# Substitutions in a minibinder against a Microcoleus transcriptional regulator

The target was a helix-turn-helix transcriptional regulator from Microcoleus.

Target sequence: MNQEVRDLYEMSLAEIREYRGFSRRELSLQLTGKVSEDTLYSIEKRKQKPRVDTAIAICTALNISLKQFCHSIGLDVSGLVDDYVPPRDS

Starting binder sequence: SEKEKRFLFFKKLRKIIKEILKLEKSASKETREEIDKLIQEARISYSEEKIIENLKKIKKILEKN

Structure prediction before any mutation:
Amino acid sequence: MNQEVRDLYEMSLAEIREYRGFSRRELSLQLTGKVSEDTLYSIEKRKQKPRVDTAIAICTALNISLKQFCHSIGLDVSGLVDDYVPPRDS
Amino acid sequence: SEKEKRFLFFKKLRKIIKEILKLEKSASKETREEIDKLIQEARISYSEEKIIENLKKIKKILEKN
């Protein structure tokens, strides 16, 4: 684990997007228009919960886990394990 | 691996999009509306090759601005 993972953990979705260097327009284009700028704004402001396929697309574009995504929009993830990552040397 | 292929595609896509965004800054309202139409039409077509082709088409429209 590194400092980037710790810094991302406390960020909102908008902060993560900006940290990755995306405007909302750029991210919408990266998602090939499947998620509009207005939809991204609503999700970031927690006015709308995304469909699962939308969440996966955003996570893929931002290179974050689904757990981090859910935390960034205010969902309680305390009962979730980390994403499936096999132990490196154990 | 599929993860590596996805990252390479994502990286190529982001590069083209950054070029589009630079050109878009000086685009007329009419040109931006044309581009938004092309983006909406592209949402129906999902091959990686078709997506890149559509973005290159958008870039060419902006370059003629």

All structures and binding outcomes described here were computed, not measured.

1. Versus the starting design, L13I/R14E/R43H was predicted to bind worse. The substitutions reshaped an aliphatic side chain and reversed a positive charge in binder helix 1, and removed an arginine from helix 2. Neither design could be placed reliably on the target, so contacts could not explain the result. The starting design remained the incumbent.

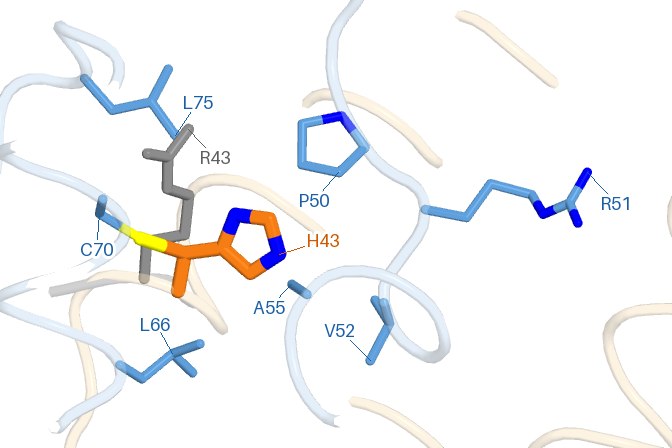
R43H, with the old binder laid onto the new pose, shows the old side chain in gray, the new one in orange and target residues, including P50, R51 and V52, in blue. Each close-up shows one of several predicted models, with close polar atoms joined by dashes; the description keeps to bonds found in a majority of the models.

2. In comparison to the incumbent, the binder carrying A42V showed a predicted gain in affinity. A credible binding pose emerged, with V42 in helix 2 resting against target T32. Valine's two extra methyl groups probably supplied nonpolar contact that alanine was too short to make. A42V was carried forward.

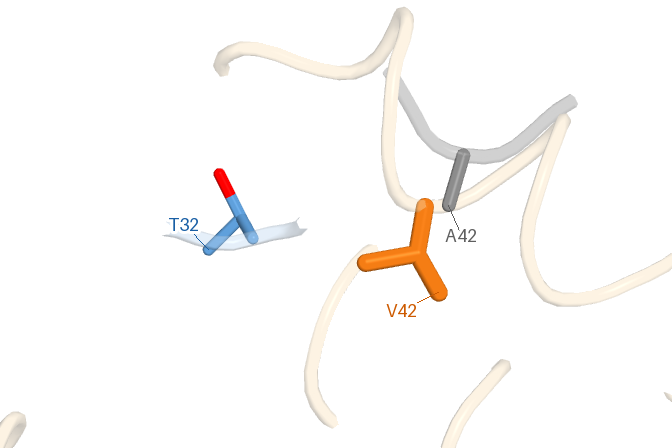
A42V is shown with target T32.

3. For predicted binding, Y46F/I51T was detrimental. In the incumbent, loop residue Y46 lay against target K34, and I51 in helix 3 joined V42 against target T32. With the tyrosine hydroxyl removed and the isoleucine replaced by a smaller, polar residue, the pose became uncertain. Poorer packing around target T32 was a plausible cause, although neither substitution was tested alone.

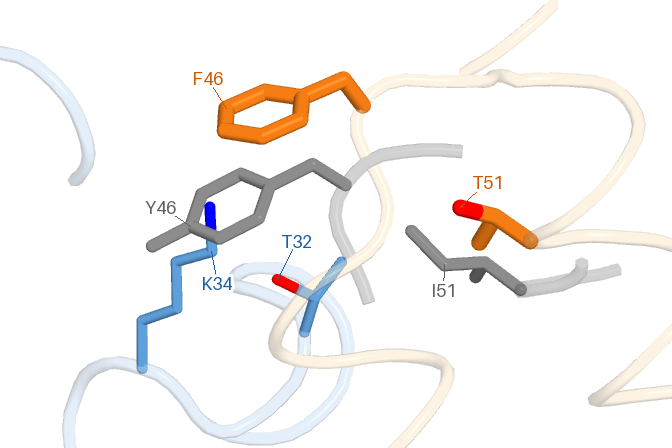
I51T and Y46F are shown with target T32 and K34.

4. When F10G/L13H/R32D/S45Q was made, predicted binding went down sharply. Binder F10 had contacted target T60 and made a backbone hydrogen bond to Q30, while binder L13 grazed target Q30 and T32. The backbone of binder S45 had bonded to target K34. R32D removed a positive charge close to target R25, in principle a relief, yet the design had no dependable pose. Glycine may have destabilized helix 1, but the four effects could not be separated.

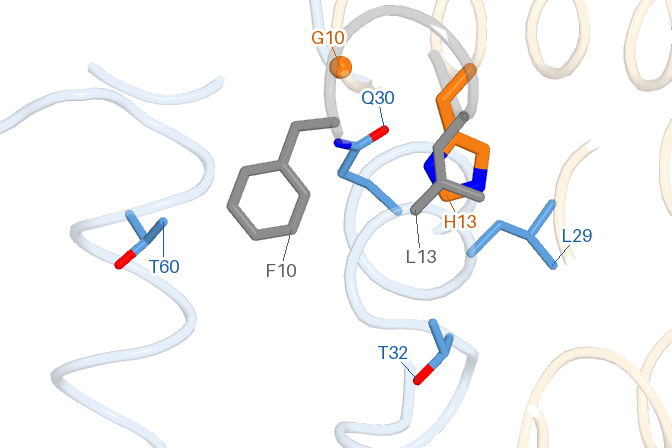
F10G and L13H are shown with target L29, Q30, T32 and T60.

5. Versus the incumbent, R6L/L21H was predicted to bind far worse. Binder R6 had made no consistent contact, whereas L21, further along helix 1, had leaned on target R25 and E26. The variant could not be positioned with confidence. A polar imidazole may have suited the aliphatic stems of those charged residues less well than leucine, though R6L could also have contributed.

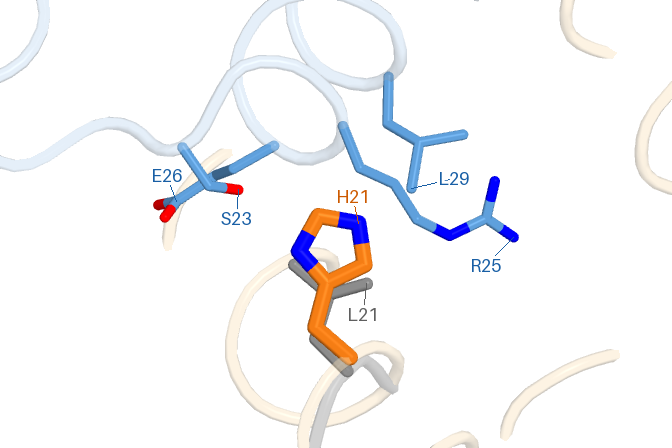
L21H is shown with target S23, R25, E26 and L29, with the variant laid onto the earlier design's pose.

6. In comparison to the incumbent, the binder carrying R14V showed a large loss of predicted affinity. From helix 1, R14 had hydrogen-bonded to the backbone of target R20 and G21, lain against F22 and formed a salt bridge with E26, while its own backbone bonded to target Q30. With valine, no reliable pose remained. This single substitution suggested that the interface depended on arginine's reach and hydrogen-bond donors, both absent from the valine side chain.

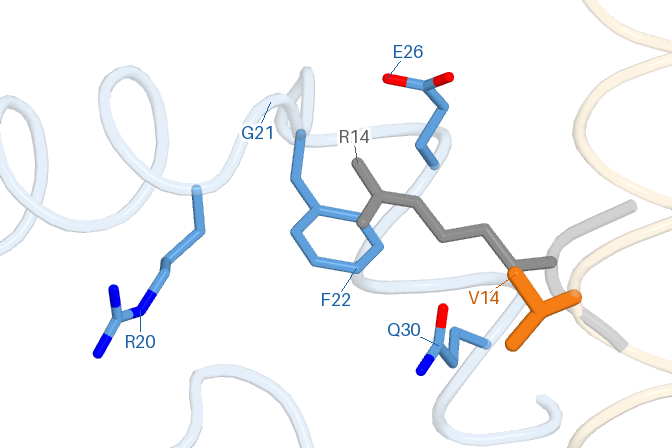
R14V is shown with target R20, G21, F22, E26 and Q30.

7. As far as modelled binding went, F10L/Q40E was beneficial. L10 in helix 1 kept the backbone hydrogen bond to target Q30 but gave up the phenylalanine's contact with T60. Position 40 in helix 2 made no lasting target contact as either residue. The contacts did not explain the gain, and neither substitution could be credited alone. Both were carried forward.

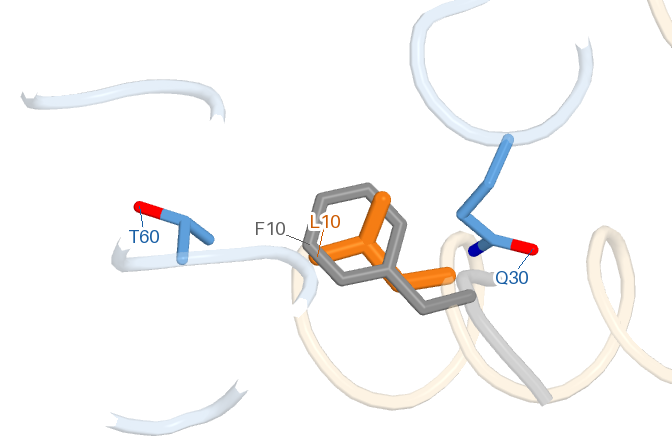
F10L is shown with target Q30 and T60.

8. When L13Q was made in helix 1, predicted binding went up. Leucine had only rested against target Q30; glutamine kept that contact and added hydrogen bonds to its backbone and side chain. The amide thus appeared to satisfy polar groups that leucine could only cover. Elsewhere, binder R43 gained a backbone-to-backbone hydrogen bond with target T32 and contact with K34, which binder S45 and Y46 released. This design became the incumbent.

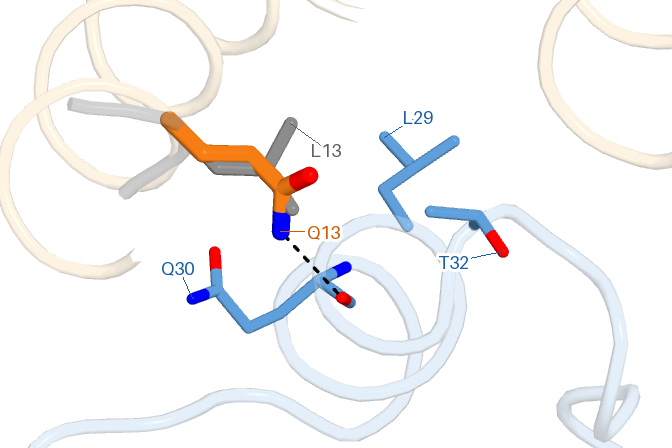
L13Q is shown with target L29, Q30 and T32.

9. Versus the incumbent, L21V/D36N/K59L was predicted to bind better. The shorter V21 still met target R25 and E26 but no longer L29. Binder positions 36 (helix 2) and 59 (helix 3) had no persistent target contact before or after. Binder K18 gained a hydrogen bond to the backbone of target G21, while binder Q13 lost its bond to the target Q30 side chain and binder R14 its salt bridge with target E26. This mixed exchange pointed to no single cause. All three substitutions were kept.

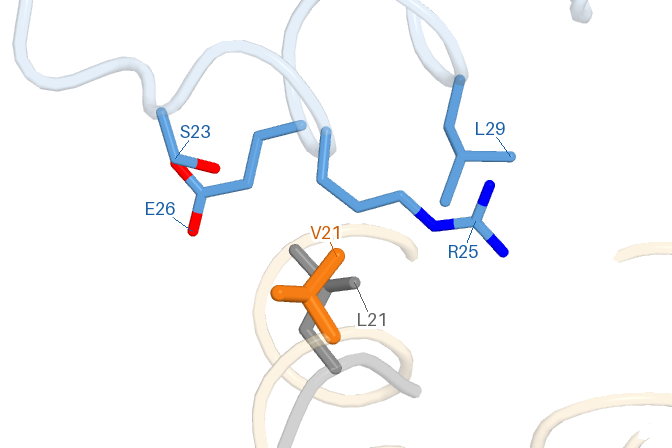
L21V is shown with target S23, R25, E26 and L29.

10. In comparison to the incumbent, the binder carrying L10H showed a loss of predicted affinity. The backbone hydrogen bond from position 10 to target Q30 persisted, and binder Q13 even regained its bond to that residue's side chain, so the contacts did not account for the loss. Histidine's greater polarity or lower helix propensity may have been responsible. L10 was retained.

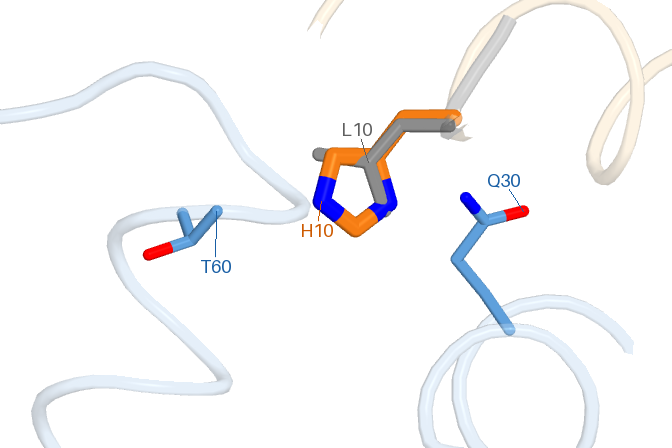
L10H is shown with target Q30 and T60.

11. For predicted binding, I17V was about neutral. I17 in helix 1 had packed against target E26, L29 and Q30. Valine, one carbon smaller but likewise branched and nonpolar, kept the first two contacts, which suggested that the third was dispensable. The incumbent was unchanged.

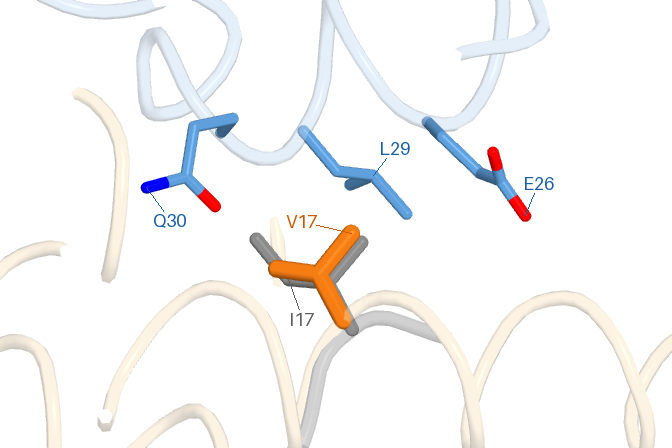
I17V is shown with target E26, L29 and Q30.

12. When V21A was made, computed binding fell steeply. Alanine still touched target E26 but lost the valine's contact with R25. Binder K18 settled against target E26, and binder R14 lost its backbone hydrogen bond to target Q30. A lone methyl group was apparently too small to cover the stem of target R25 and keep helix 1 seated. V21 was retained.

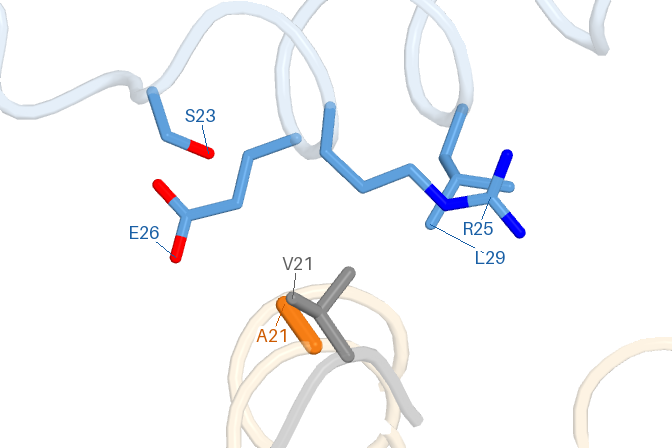
V21A is shown with target S23, R25, E26 and L29.

13. Versus the incumbent, I17V/I39L/I44K/Y46D was predicted to bind better. V17 again kept target E26 and L29 and released Q30. In helix 2, I39 had packed against target L29, whereas L39 only brushed R25 and L29, and position 44 had no steady partner either way. Loop residue D46 made a glancing contact with target K34, which Y46 had no longer engaged. Binder K18 gained contact with target E26, and binder R43 left target K34. Attraction between the aspartate and that lysine may have helped, but only I17V had been tested alone, with little effect. All four were carried forward.

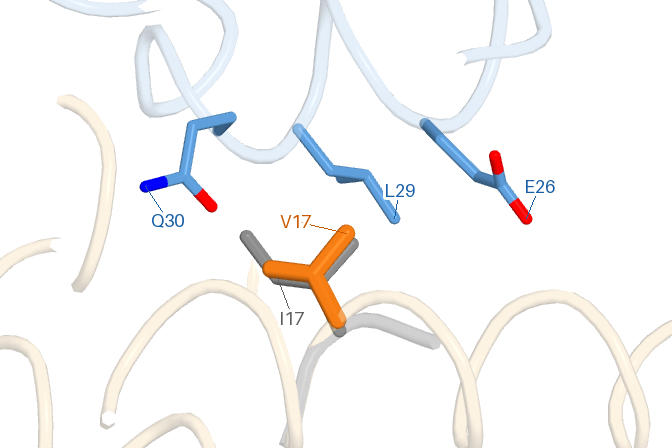
I17V is shown beside target E26, L29 and Q30.

14. In comparison to the incumbent, the binder carrying Q13A/R14I/E24G showed a large drop in expected affinity. Helix 1 lost three polar side chains: Q13 had bonded to the backbone of target Q30, R14 to that of target R20 and G21, and E24 had formed a salt bridge with target R25. No trustworthy pose remained. The result resembled R14V, which also put a branched nonpolar residue in place of the arginine, but each substitution's share was unresolved.

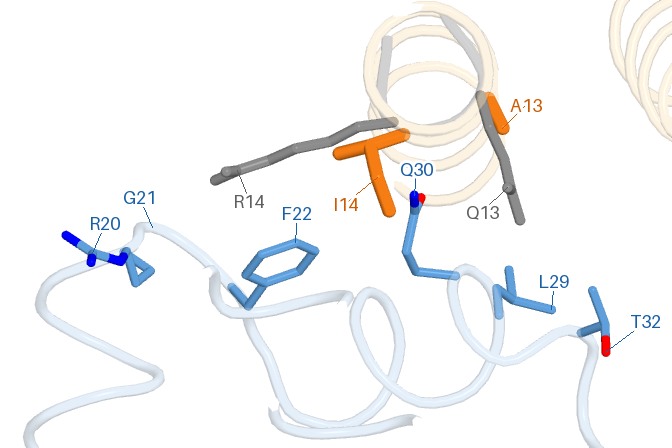
R14I and Q13A are shown with target R20, G21, F22 and Q30, with the variant laid onto the earlier design's pose.

15. As far as modelled binding went, V17T/E24Y was strongly detrimental. Threonine introduced a hydroxyl where V17 had lain against target E26 and L29, and tyrosine removed the charge that had paired with target R25. The binder's placement became uncertain. Either a polar group in a nonpolar contact or the missing salt bridge could have caused the loss.

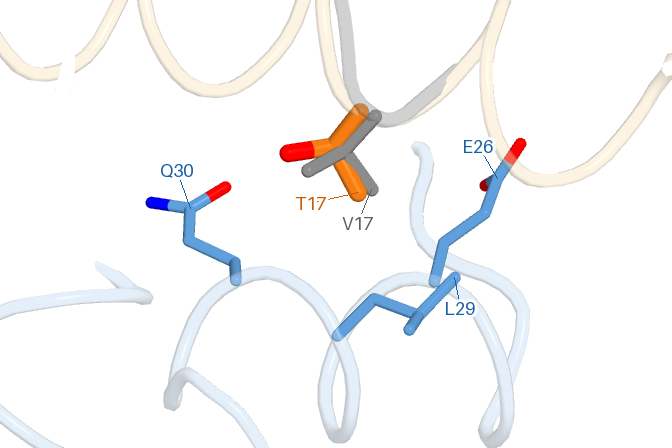
V17T is shown with target E26, L29 and Q30.

16. When R6Y/V17L was made, predicted binding went down. Binder position 6 only skimmed target T60 as either residue. L17 contacted target L29 and Q30 instead of E26 and L29, and binder K18 also lost its packing against target E26, although binder Q13 regained its bond to the target Q30 side chain. Leucine's shape may have fitted less well than that of the β-branched valine or isoleucine, but an effect of R6Y was not excluded.

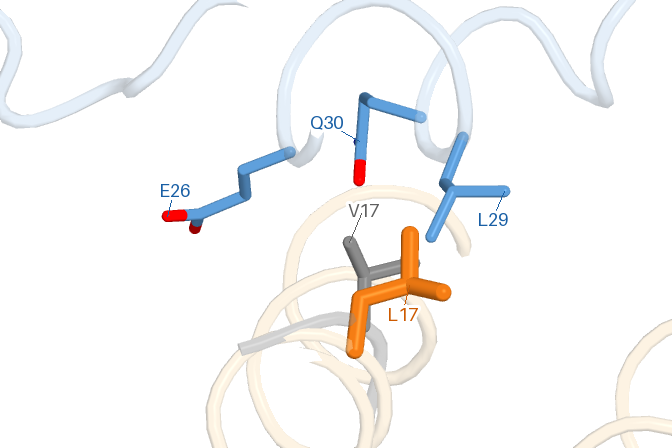
V17L is shown with target E26, L29 and Q30.

Design 13 was the best overall, with a confidently modelled interface and far better predicted binding than the starting design. It carried F10L/L13Q/I17V/L21V/D36N/I39L/Q40E/A42V/I44K/Y46D/K59L.

Final binder sequence: SEKEKRFLFLKKQRKIVKEIVKLEKSASKETREEINKLLEEVRKSDSEEKIIENLKKILKILEKN

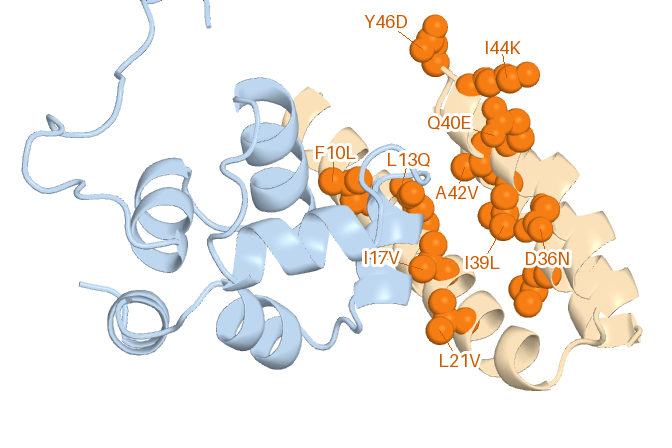
The final complex is shown with the target in pale blue, the binder in pale orange and side chains that differ from the start as orange spheres.

The predictions favored an interface carried mainly by binder helix 1, with polar side chains reaching the target backbone: arginine at position 14 for target R20 and G21, and glutamine at 13 for target Q30. Single substitutions supported both. Binder K18 and E24 formed salt bridges with target E26 and R25, respectively, but neither was tested alone.

They also favored medium-sized nonpolar side chains on the binder: valine or isoleucine at 17 against target E26 and L29, valine or leucine at 21 against target R25 and E26, and valine at 42 against target T32. Leucine was preferred to histidine at binder position 10. Binder I20, R43 and I51 completed the packing, against target L29, G33 and T32, respectively.

The clearest changes to avoid, by prediction, were replacing binder R14 with a short nonpolar residue and shrinking position 21 to alanine. Polar residues at binder positions 17, 21 or 51, leucine at 17, glycine at 10 and removal of E24 were also disfavored, though only in combination with other substitutions.